# Mutating a helical minibinder against a Bacillaceae DUF2507 protein

The starting design was a 68-residue minibinder that laid two helices against a mostly helical site on its target, a DUF2507 domain-containing protein from Bacillaceae.

Target sequence: MSGEDNKEQTAGQYGYDLIRNDILRTILGGEHDRLLYWVGKKVARDNPLESVEELISFFQRAEWGQLQRLKEKRSEYIFELTGDWMGRKDRRCYQLEAGFLAETFEVWHEVTTAVTYTQKRNSTIFTVHFDRNDTVNVSD

Starting binder: NFFSSSSSDDLVEELFEALRNFLRALMRFFEVRRHPHHYSPEAEEEAERDLIDALADLINAEIRLMAQ

The predicted pose of the binder on its target:
Amino acid sequence: MSGEDNKEQTAGQYGYDLIRNDILRTILGGEHDRLLYWVGKKVARDNPLESVEELISFFQRAEWGQLQRLKEKRSEYIFELTGDWMGRKDRRCYQLEAGFLAETFEVWHEVTTAVTYTQKRNSTIFTVHFDRNDTVNVSD
Amino acid sequence: NFFSSSSSDDLVEELFEALRNFLRALMRFFEVRRHPHHYSPEAEEEAERDLIDALADLINAEIRLMAQ
């Protein structure tokens, strides 16, 4: 009984991973990583958030993983993302999440923001880079 | 059997419409890049913007469906 309930959640995660890891990469080809970053920025504009707590909750609802704040400095923030799929066979490109974070923090702090990431064995580390000298107008 | 009677059915239809729009934008994006003699730089920018928007719409539809 309980195993059957968990299978539905696992099947949904498998279907999402198939689309994310295999289908989109194949269809988008060489443009895949670049386009995903911009797509992530657009998704952030469509889902405005007001706090790090909401950001963590959004990542969970979107099944992007469990996000944790590691470090906060004036010129950069560090976040760790974990999920059960992460490991040696993780082929996911995290440019989507990077673009989402970049737009979210650019809106919050009103300065040009870029996000890069590095994959570790069982996690992905995002570095949010602020250019405090390059102010942006994100409100209408 | 009709999409407006359930939020899940409405979300599935939203997903299919978003997928259809994404594939159309994708075909346009690569058509413009393959035939630069037929299209202005403004058309290239528009095709890329439309593709980004359509893929974001698809991802938003997936997120809304998963949140059910």
């Amino acid at each position: 009984m309980s195993g059957e309930d968990n299978k539905e959640q696992t099947a949904g995660q498998y279907g999402y991973d198939l689309i994310r890891n295999d289908i989109l990469r194949t269809i988008l080809g060489g443009e895949h990583d670049r386009l995903l970053y911009w797509v992530g920025k657009k998704v952030a504009r469509d889902n405005p958030l007001e706090s790090v707590e909401e950001l963590i909750s959004f990542f969970q609802r979107a099944e992007w993983g469990q996000l944790q704040r590691l470090k906060e400095k004036r010129s950069e923030y560090i976040f760790e993302l974990t999920g059960d799929w992460m490991g040696r066979k993780d082929r996911r490109c995290y440019q989507l999440e990077a673009g989402f974070l970049a737009e979210t923090f650019e809106v919050w702090h009103e300065v040009t923001t870029a996000v890069t990431y590095t994959q570790k064995r069982n996690s992905t580390i995002f570095t949010v880079h602020f250019d405090r000298n390059d102010t942006v107008n994100v409100s209408d | 059997n009709f999409f407006s009677s359930s939020s899940s059915d409405d979300l599935v239809e939203e997903l299919f419409e978003a997928l259809r729009n994404f594939l159309r934008a994708l075909m346009r994006f690569f058509e413009v890049r393959r035939h630069p003699h037929h299209y202005s730089p403004e058309a290239e920018e528009e095709a890329e913007r439309d593709l980004i928007d359509a893929l974001a719409d698809l991802i938003n539809a997936e997120i809304r469906l998963m949140a059910q």

On the binder's first helix, F22 and L26 covered the target's L24, I27 and L28, while F29 and R33 met its E31. The second helix ran from E48, paired with the target's R34, through the nonpolar I52, L55, A56 and I59, to I63 and M66 near the target's A62. Along the way, N60 hydrogen-bonded to the target's D46 and N47.

All structures here were computed, and every statement about binding is a prediction rather than a measurement. Each mutant was made from, and compared with, the best design so far, called the baseline.

## F22N

F22N left predicted binding about unchanged, and the starting design remained the baseline. The first-helix phenylalanine had rested on the target's L24 and L28, whereas the small, polar asparagine found no lasting partner. The binder's L55 shifted from the target's L24 to L28, and its E62 reached the target's I19, which may have compensated.

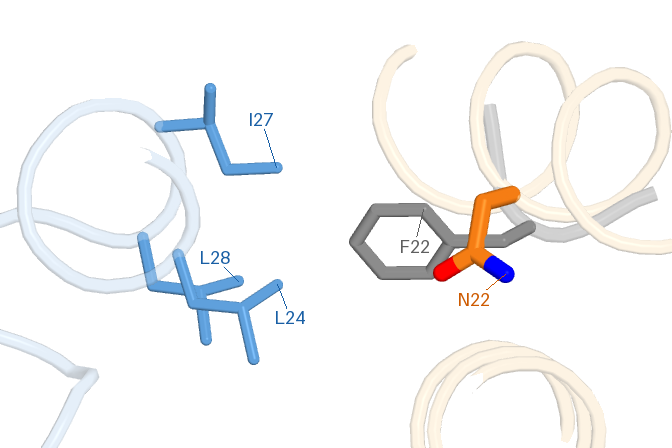
F22N beside the target's L24, I27 and L28, with the old side chain in gray, the new one in orange and target residues in blue. Throughout, dashed lines are the polar contacts of just the one model drawn; only those that persist from model to model count as bonds in the text.

## E48S

E48S was a far poorer predicted binder. The glutamate had formed a salt bridge with the target's R34 and leaned against its L35. Serine, short and uncharged, kept neither contact, suggesting that this end of the second helix needed reach, negative charge or both.

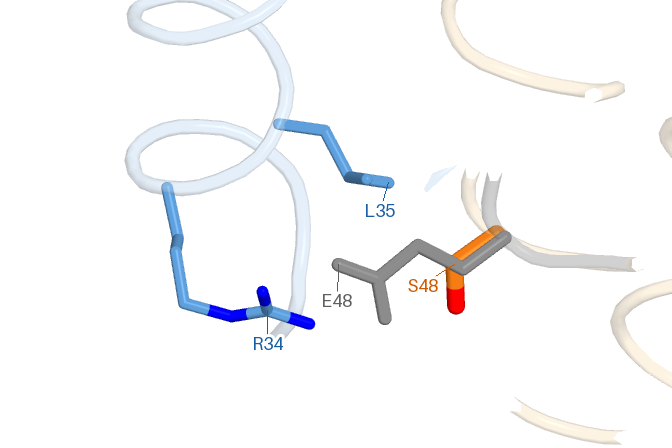
E48S with the target's R34 and L35.

## D53N

D53N was predicted to be harmless, though with no gain to carry forward. The second-helix aspartate had only grazed the target's K42, and asparagine settled more closely against it. Apparently the negative charge had contributed little.

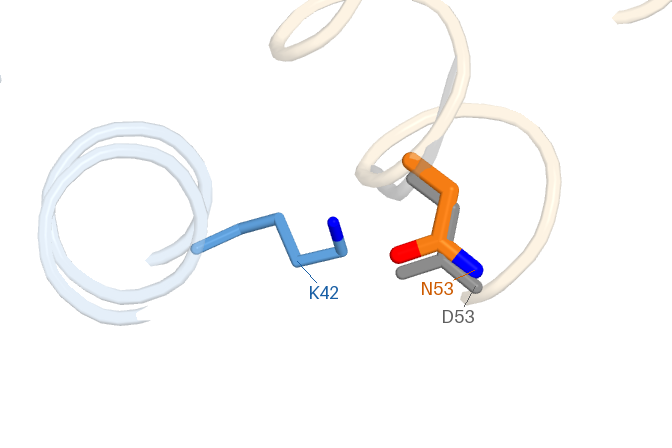
D53N next to the target's K42.

## N60R

N60R sharply reduced predicted binding. The hydrogen bonds to the target's D46 and N47 vanished, and the binder's I59 lost the target's V43. Arginine might have seemed a good partner for D46, but it made no consistent contact, perhaps being too long for the spot. New contacts from the binder's F2 and F3 to the target's F58 did not make up the loss.

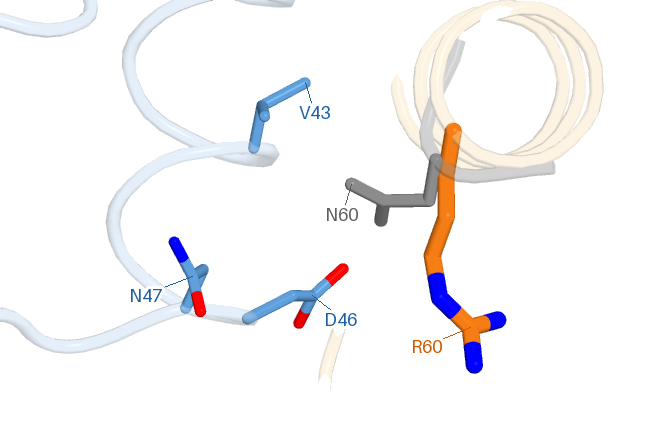
N60R with the target's V43, D46 and N47.

## F22H, R33E and E48N

Together, F22H, R33E and E48N were predicted to destabilize the complex severely, and the binder could not be placed reliably. The mutations removed the acid that had paired with the target's R34 and set a like charge where R33 had paired with its E31. Losing these salt bridges was a likelier cause than changing F22, which had already proved replaceable.

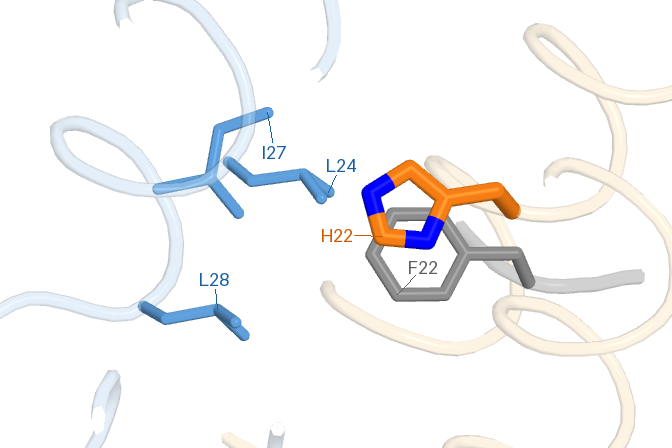
F22H, one of this mutant's changes, near the target's L24, I27 and L28.

## L55H

With L55H, predicted binding was reduced. Histidine touched the target's L24 and V39 just as leucine had, and the binder's E62 picked up the target's I19, so the contacts alone did not explain the drop. A polar ring may have been costly to bury on this greasy patch.

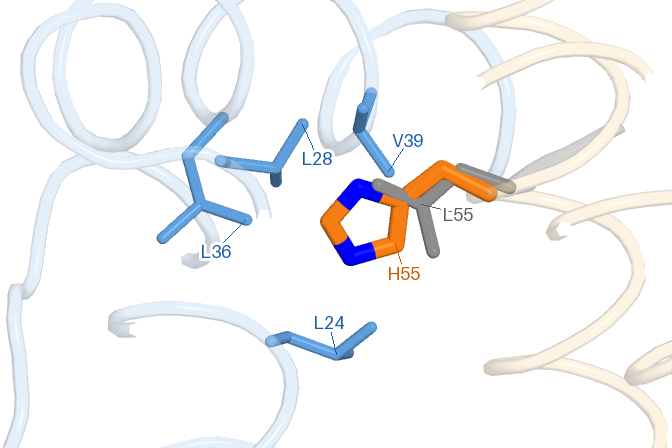
L55H among the target's L24, L28, L36 and V39.

## F22R, I52F and L55A

The combination of F22R, I52F and L55A was predicted to be very harmful and yielded no trustworthy binding geometry. It put a charge by the target's L24 and L28, a rigid ring where I52 had fitted against the target's L35, W38 and V39, and a mere methyl in place of L55. Any of these could have spoiled the hydrophobic fit.

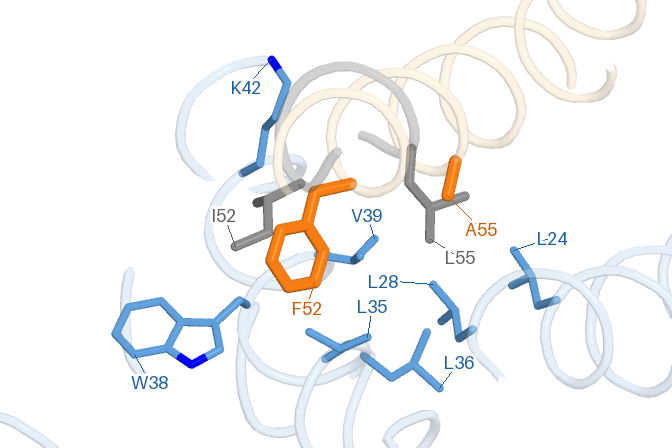
I52F and L55A facing target residues including L24, L35, W38 and V39.

## F30Y, D53Y and I59T

F30Y, D53Y and I59T made little difference to predicted binding and were not kept. F30, on the first helix, had only brushed the target's I27 and L28, while tyrosine hydrogen-bonded to their backbone. Y53 lay against the target's K42, and T59 retained the target's V43 but lost L96. Either each change was mild, or gains and losses cancelled.

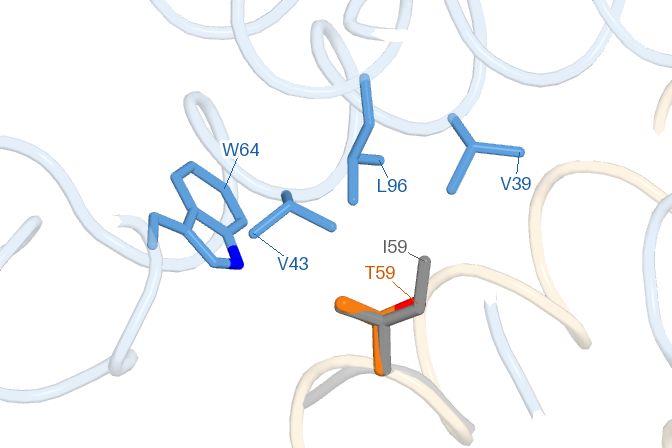
I59T with the target's V39, V43, W64 and L96.

## F29N, R33Y and I63F

F29N, R33Y and I63F gave a much poorer predicted binder, with no dependable model of the complex. Both residues that had met the target's E31 were replaced, removing a ring and a positive charge. Position 63, which had sat against the target's F58 and A62, also grew bulkier. The effects could not be separated.

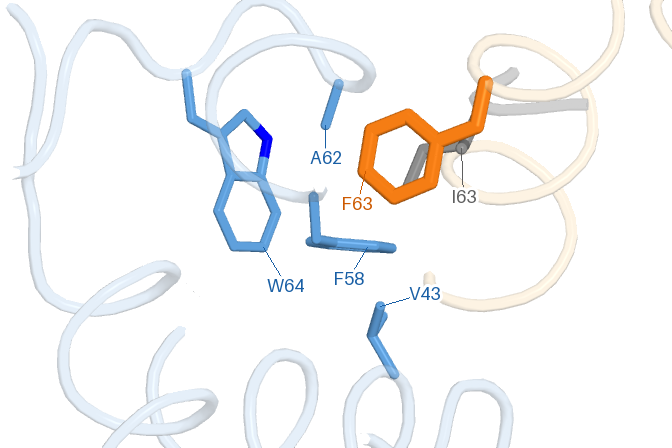
I63F near the target's V43, F58, A62 and W64.

## F22Y, E48D and L55F

Predicted binding fell steeply with F22Y, E48D and L55F. Y22 kept the target's L24 but lost L28, while F55 extended its contacts to the target's H32 and L36. D48 preserved the negative charge yet no longer held the target's R34 or L35. That echoed E48S and hinted that glutamate's length mattered, although the new rings may also have hurt.

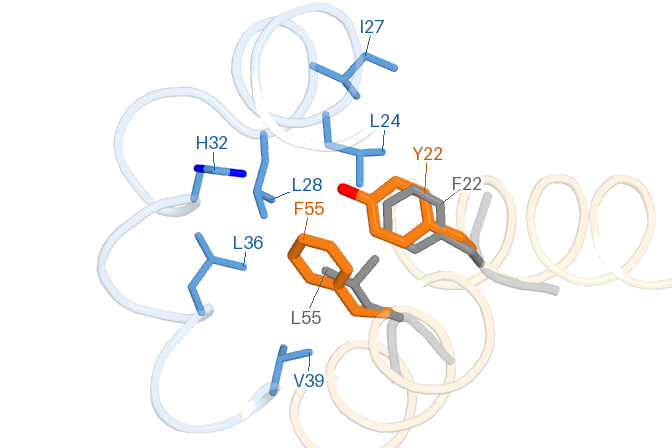
L55F and F22Y with the target's L24, I27, L28, H32, L36 and V39.

## A56F, I59F and I63V

A56F, I59F and I63V were predicted to be strongly destabilizing, leaving the binder's position uncertain. Large rings replaced the alanine against the target's K42 and the isoleucine against its V43 and L96, while valine shortened the side chain by its F58 and A62. Crowding along the second helix was a plausible cause.

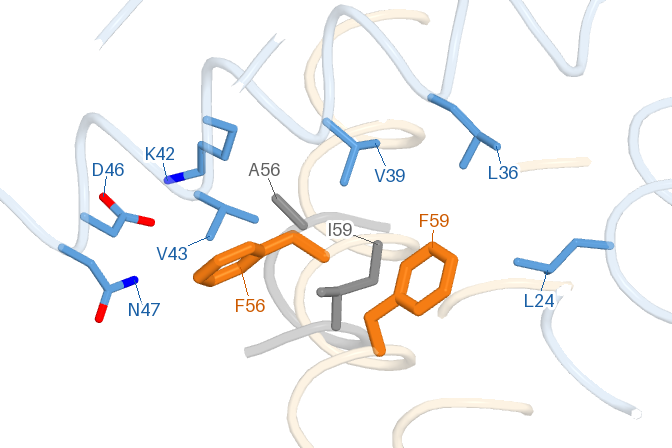
I59F and A56F beside target residues including V39, K42, V43 and D46.

## A56V

A56V alone greatly reduced predicted binding, and no convincing complex emerged. Alanine had sat directly against the target's K42, probably with no room for a branched side chain. Valine is also less favorable in a helix. A tight space here would fit the preceding mutant too, with its still larger phenylalanine.

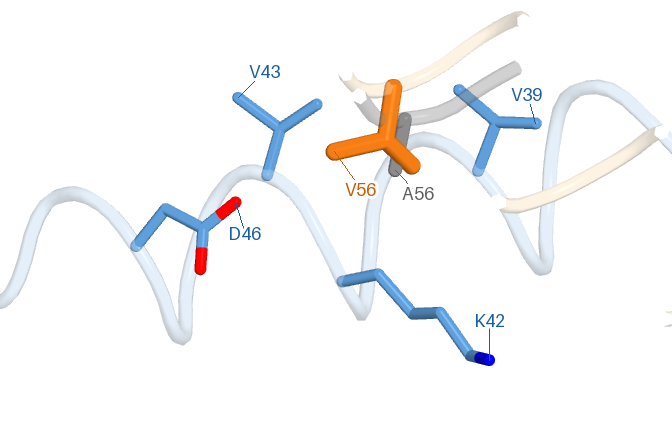
A56V with the target's V39, K42, V43 and D46.

## R33I, D53T and L55F

R33I, D53T and L55F proved very harmful in the prediction. Isoleucine gave up the salt bridge to the target's E31, and T53, like the aspartate, only skimmed the target's K42. F55 added the target's L28 and L36, but the binder's E48 and I59 lost the target's L35 and L96, respectively. The ring may have nudged the helix aside, though the missing salt bridge could also have been responsible.

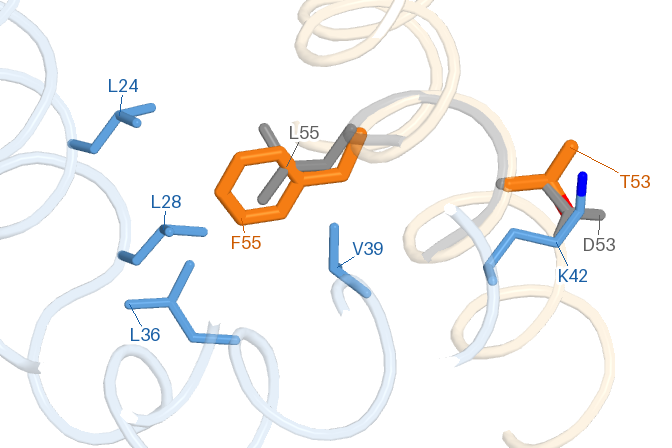
L55F and D53T with the target's L24, L28, L36, V39 and K42.

## F29W

F29W improved predicted binding and became the new baseline. Phenylalanine had reached only the target's E31, whereas tryptophan also covered its L28 and L35. The binder's neighboring F30 settled onto the target's I27. The broader ring probably buried hydrophobic surface that the first helix had left exposed.

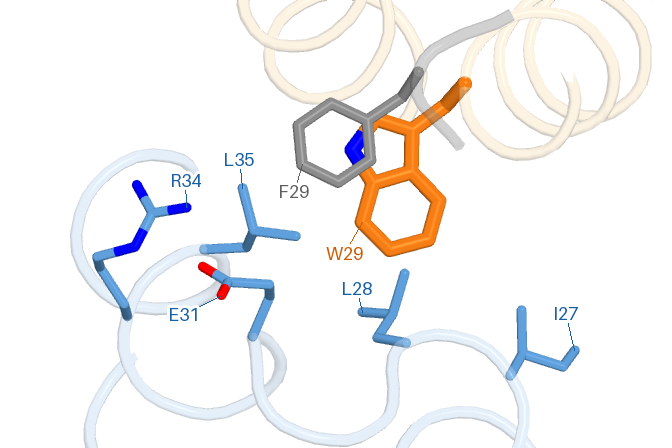
F29W with the target's I27, L28, E31, R34 and L35.

## F30L, R33K and L55S

Added to the W29 baseline, F30L, R33K and L55S made a far poorer predicted binder. L30 lost the target's I27. R33 had only lightly touched the target's E31 in this baseline, and lysine ended up near the target's like-charged R34. S55 still met the target's V39, but a small polar group was probably a weak match for that surface.

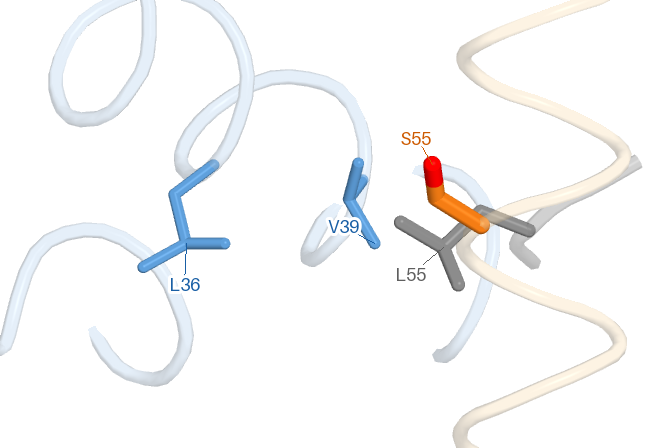
L55S beside the target's L36 and V39.

## E48Q, I52K and L55M

E48Q, I52K and L55M were predicted to weaken the complex greatly, and no reliable placement was found. Glutamine removed the charge that had paired with the target's R34, and lysine brought a positive charge to the target's nonpolar L35, W38 and V39. Methionine was the more conservative change, but its own effect was unknown.

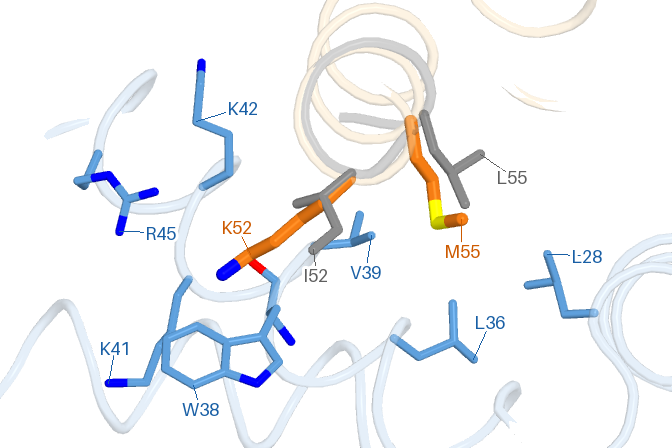
I52K and L55M, overlaid on the baseline's pose, with target residues including L28, W38, V39 and K42.

## F30R, I52R and M66A

F30R, I52R and M66A brought a large drop in predicted binding. R30 stayed against the target's I27 and hydrogen-bonded to its backbone. R52 kept isoleucine's partners but placed a positive charge close to the target's R34, while A66 lost methionine's contacts with the target's A62 and E63. Repulsion and lost packing may both have contributed.

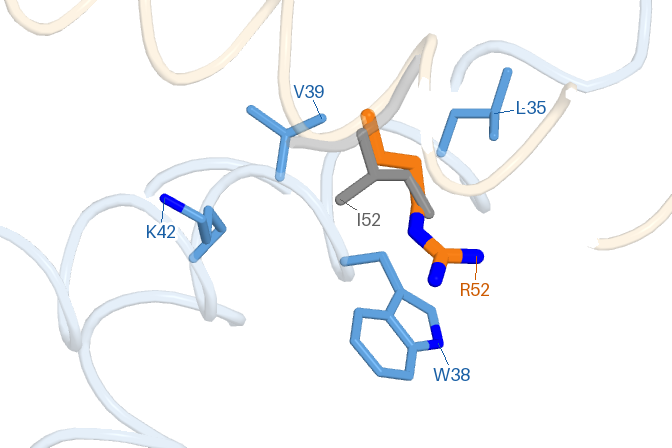
I52R with the target's L35, W38, V39 and K42.

## R49E, L55I and E62L

R49E, L55I and E62L produced a better predicted binder, which took over as the baseline. Position 49 had no persistent target contact before or after. Where the baseline's L55 had touched only the target's V39, isoleucine also reached L24 and L28. E62 had lacked a steady partner, but leucine lay against the target's Y16 and I19.

Nearby, the binder's I59 traded the target's L96 for Y16, and M66 gained the target's G12 and Q13. Broader hydrophobic coverage along the second helix was a likely explanation, though no single mutation could be credited.

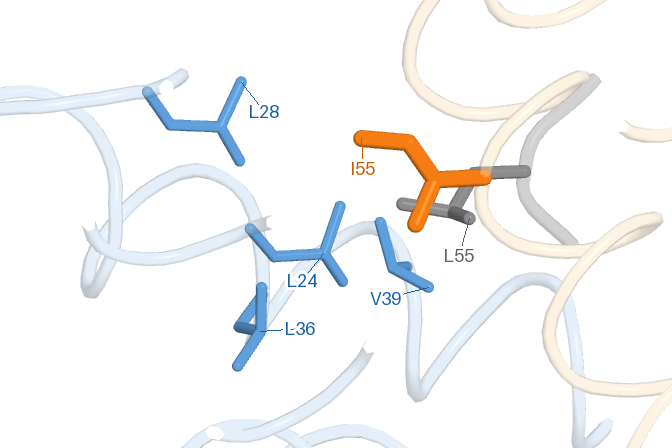
L55I among the target's L24, L28, L36 and V39.

## E48Q, A56D and L62V

On that baseline, E48Q, A56D and L62V were predicted to be highly destabilizing, and the binder had no well-defined position. Glutamine again removed the charge opposite the target's R34, and valine shortened the side chain against its Y16 and I19. Aspartate might have paired with the target's K42, but A56V had suggested there was little room.

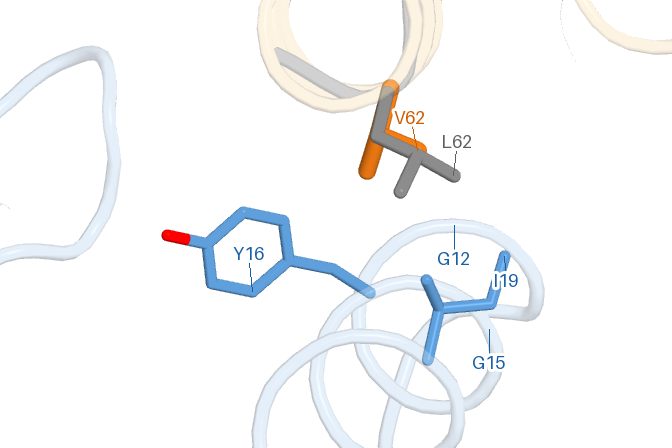
L62V, overlaid on the baseline's pose, with the target's G12, G15, Y16 and I19.

## The final design

The best design carried F29W, R49E, L55I and E62L. It was a better predicted binder than the starting design, and its interface was modelled with confidence.

Final binder: NFFSSSSSDDLVEELFEALRNFLRALMRWFEVRRHPHHYSPEAEEEAEEDLIDAIADLINALIRLMAQ

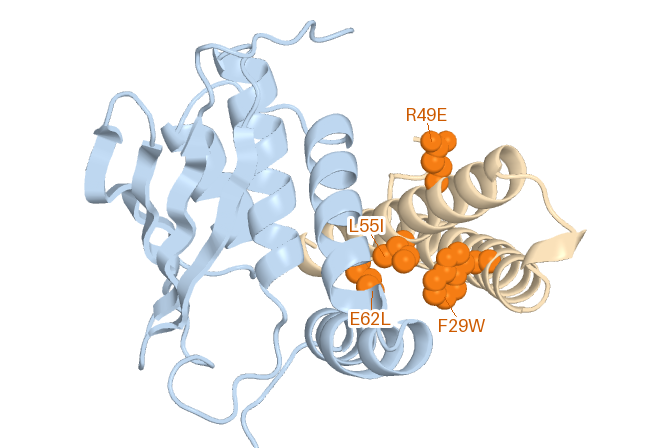
The whole final complex, with the target in pale blue, the binder in pale orange and the mutated side chains as orange spheres.

## What this target wants

The predictions favored broad hydrophobic coverage. On the binder's first helix, tryptophan at 29 spanned the target's L28, E31 and L35. On the second, the preferred set was isoleucine at 52 against the target's L35, W38 and V39, isoleucine at 55 against its L24, L28 and V39, and leucine at 62 against its Y16 and I19, although the last two arrived together. I59, I63 and M66 extended this surface.

The clearest requirements from single mutants were glutamate at 48 for the target's R34, a small alanine at 56 against its K42, and asparagine at 60 for its D46 and N47. Arginine at 33, opposite the target's E31, also looked worth keeping, but was changed only in combinations. Positions 22 and 53 were more forgiving, each accepting asparagine.

The predictions argued against shortening or neutralizing E48, enlarging A56, putting arginine at 60 or placing a polar side chain at 55. With less certainty, they also disfavored phenylalanine at 55 and a positive charge at 52, near the target's R34.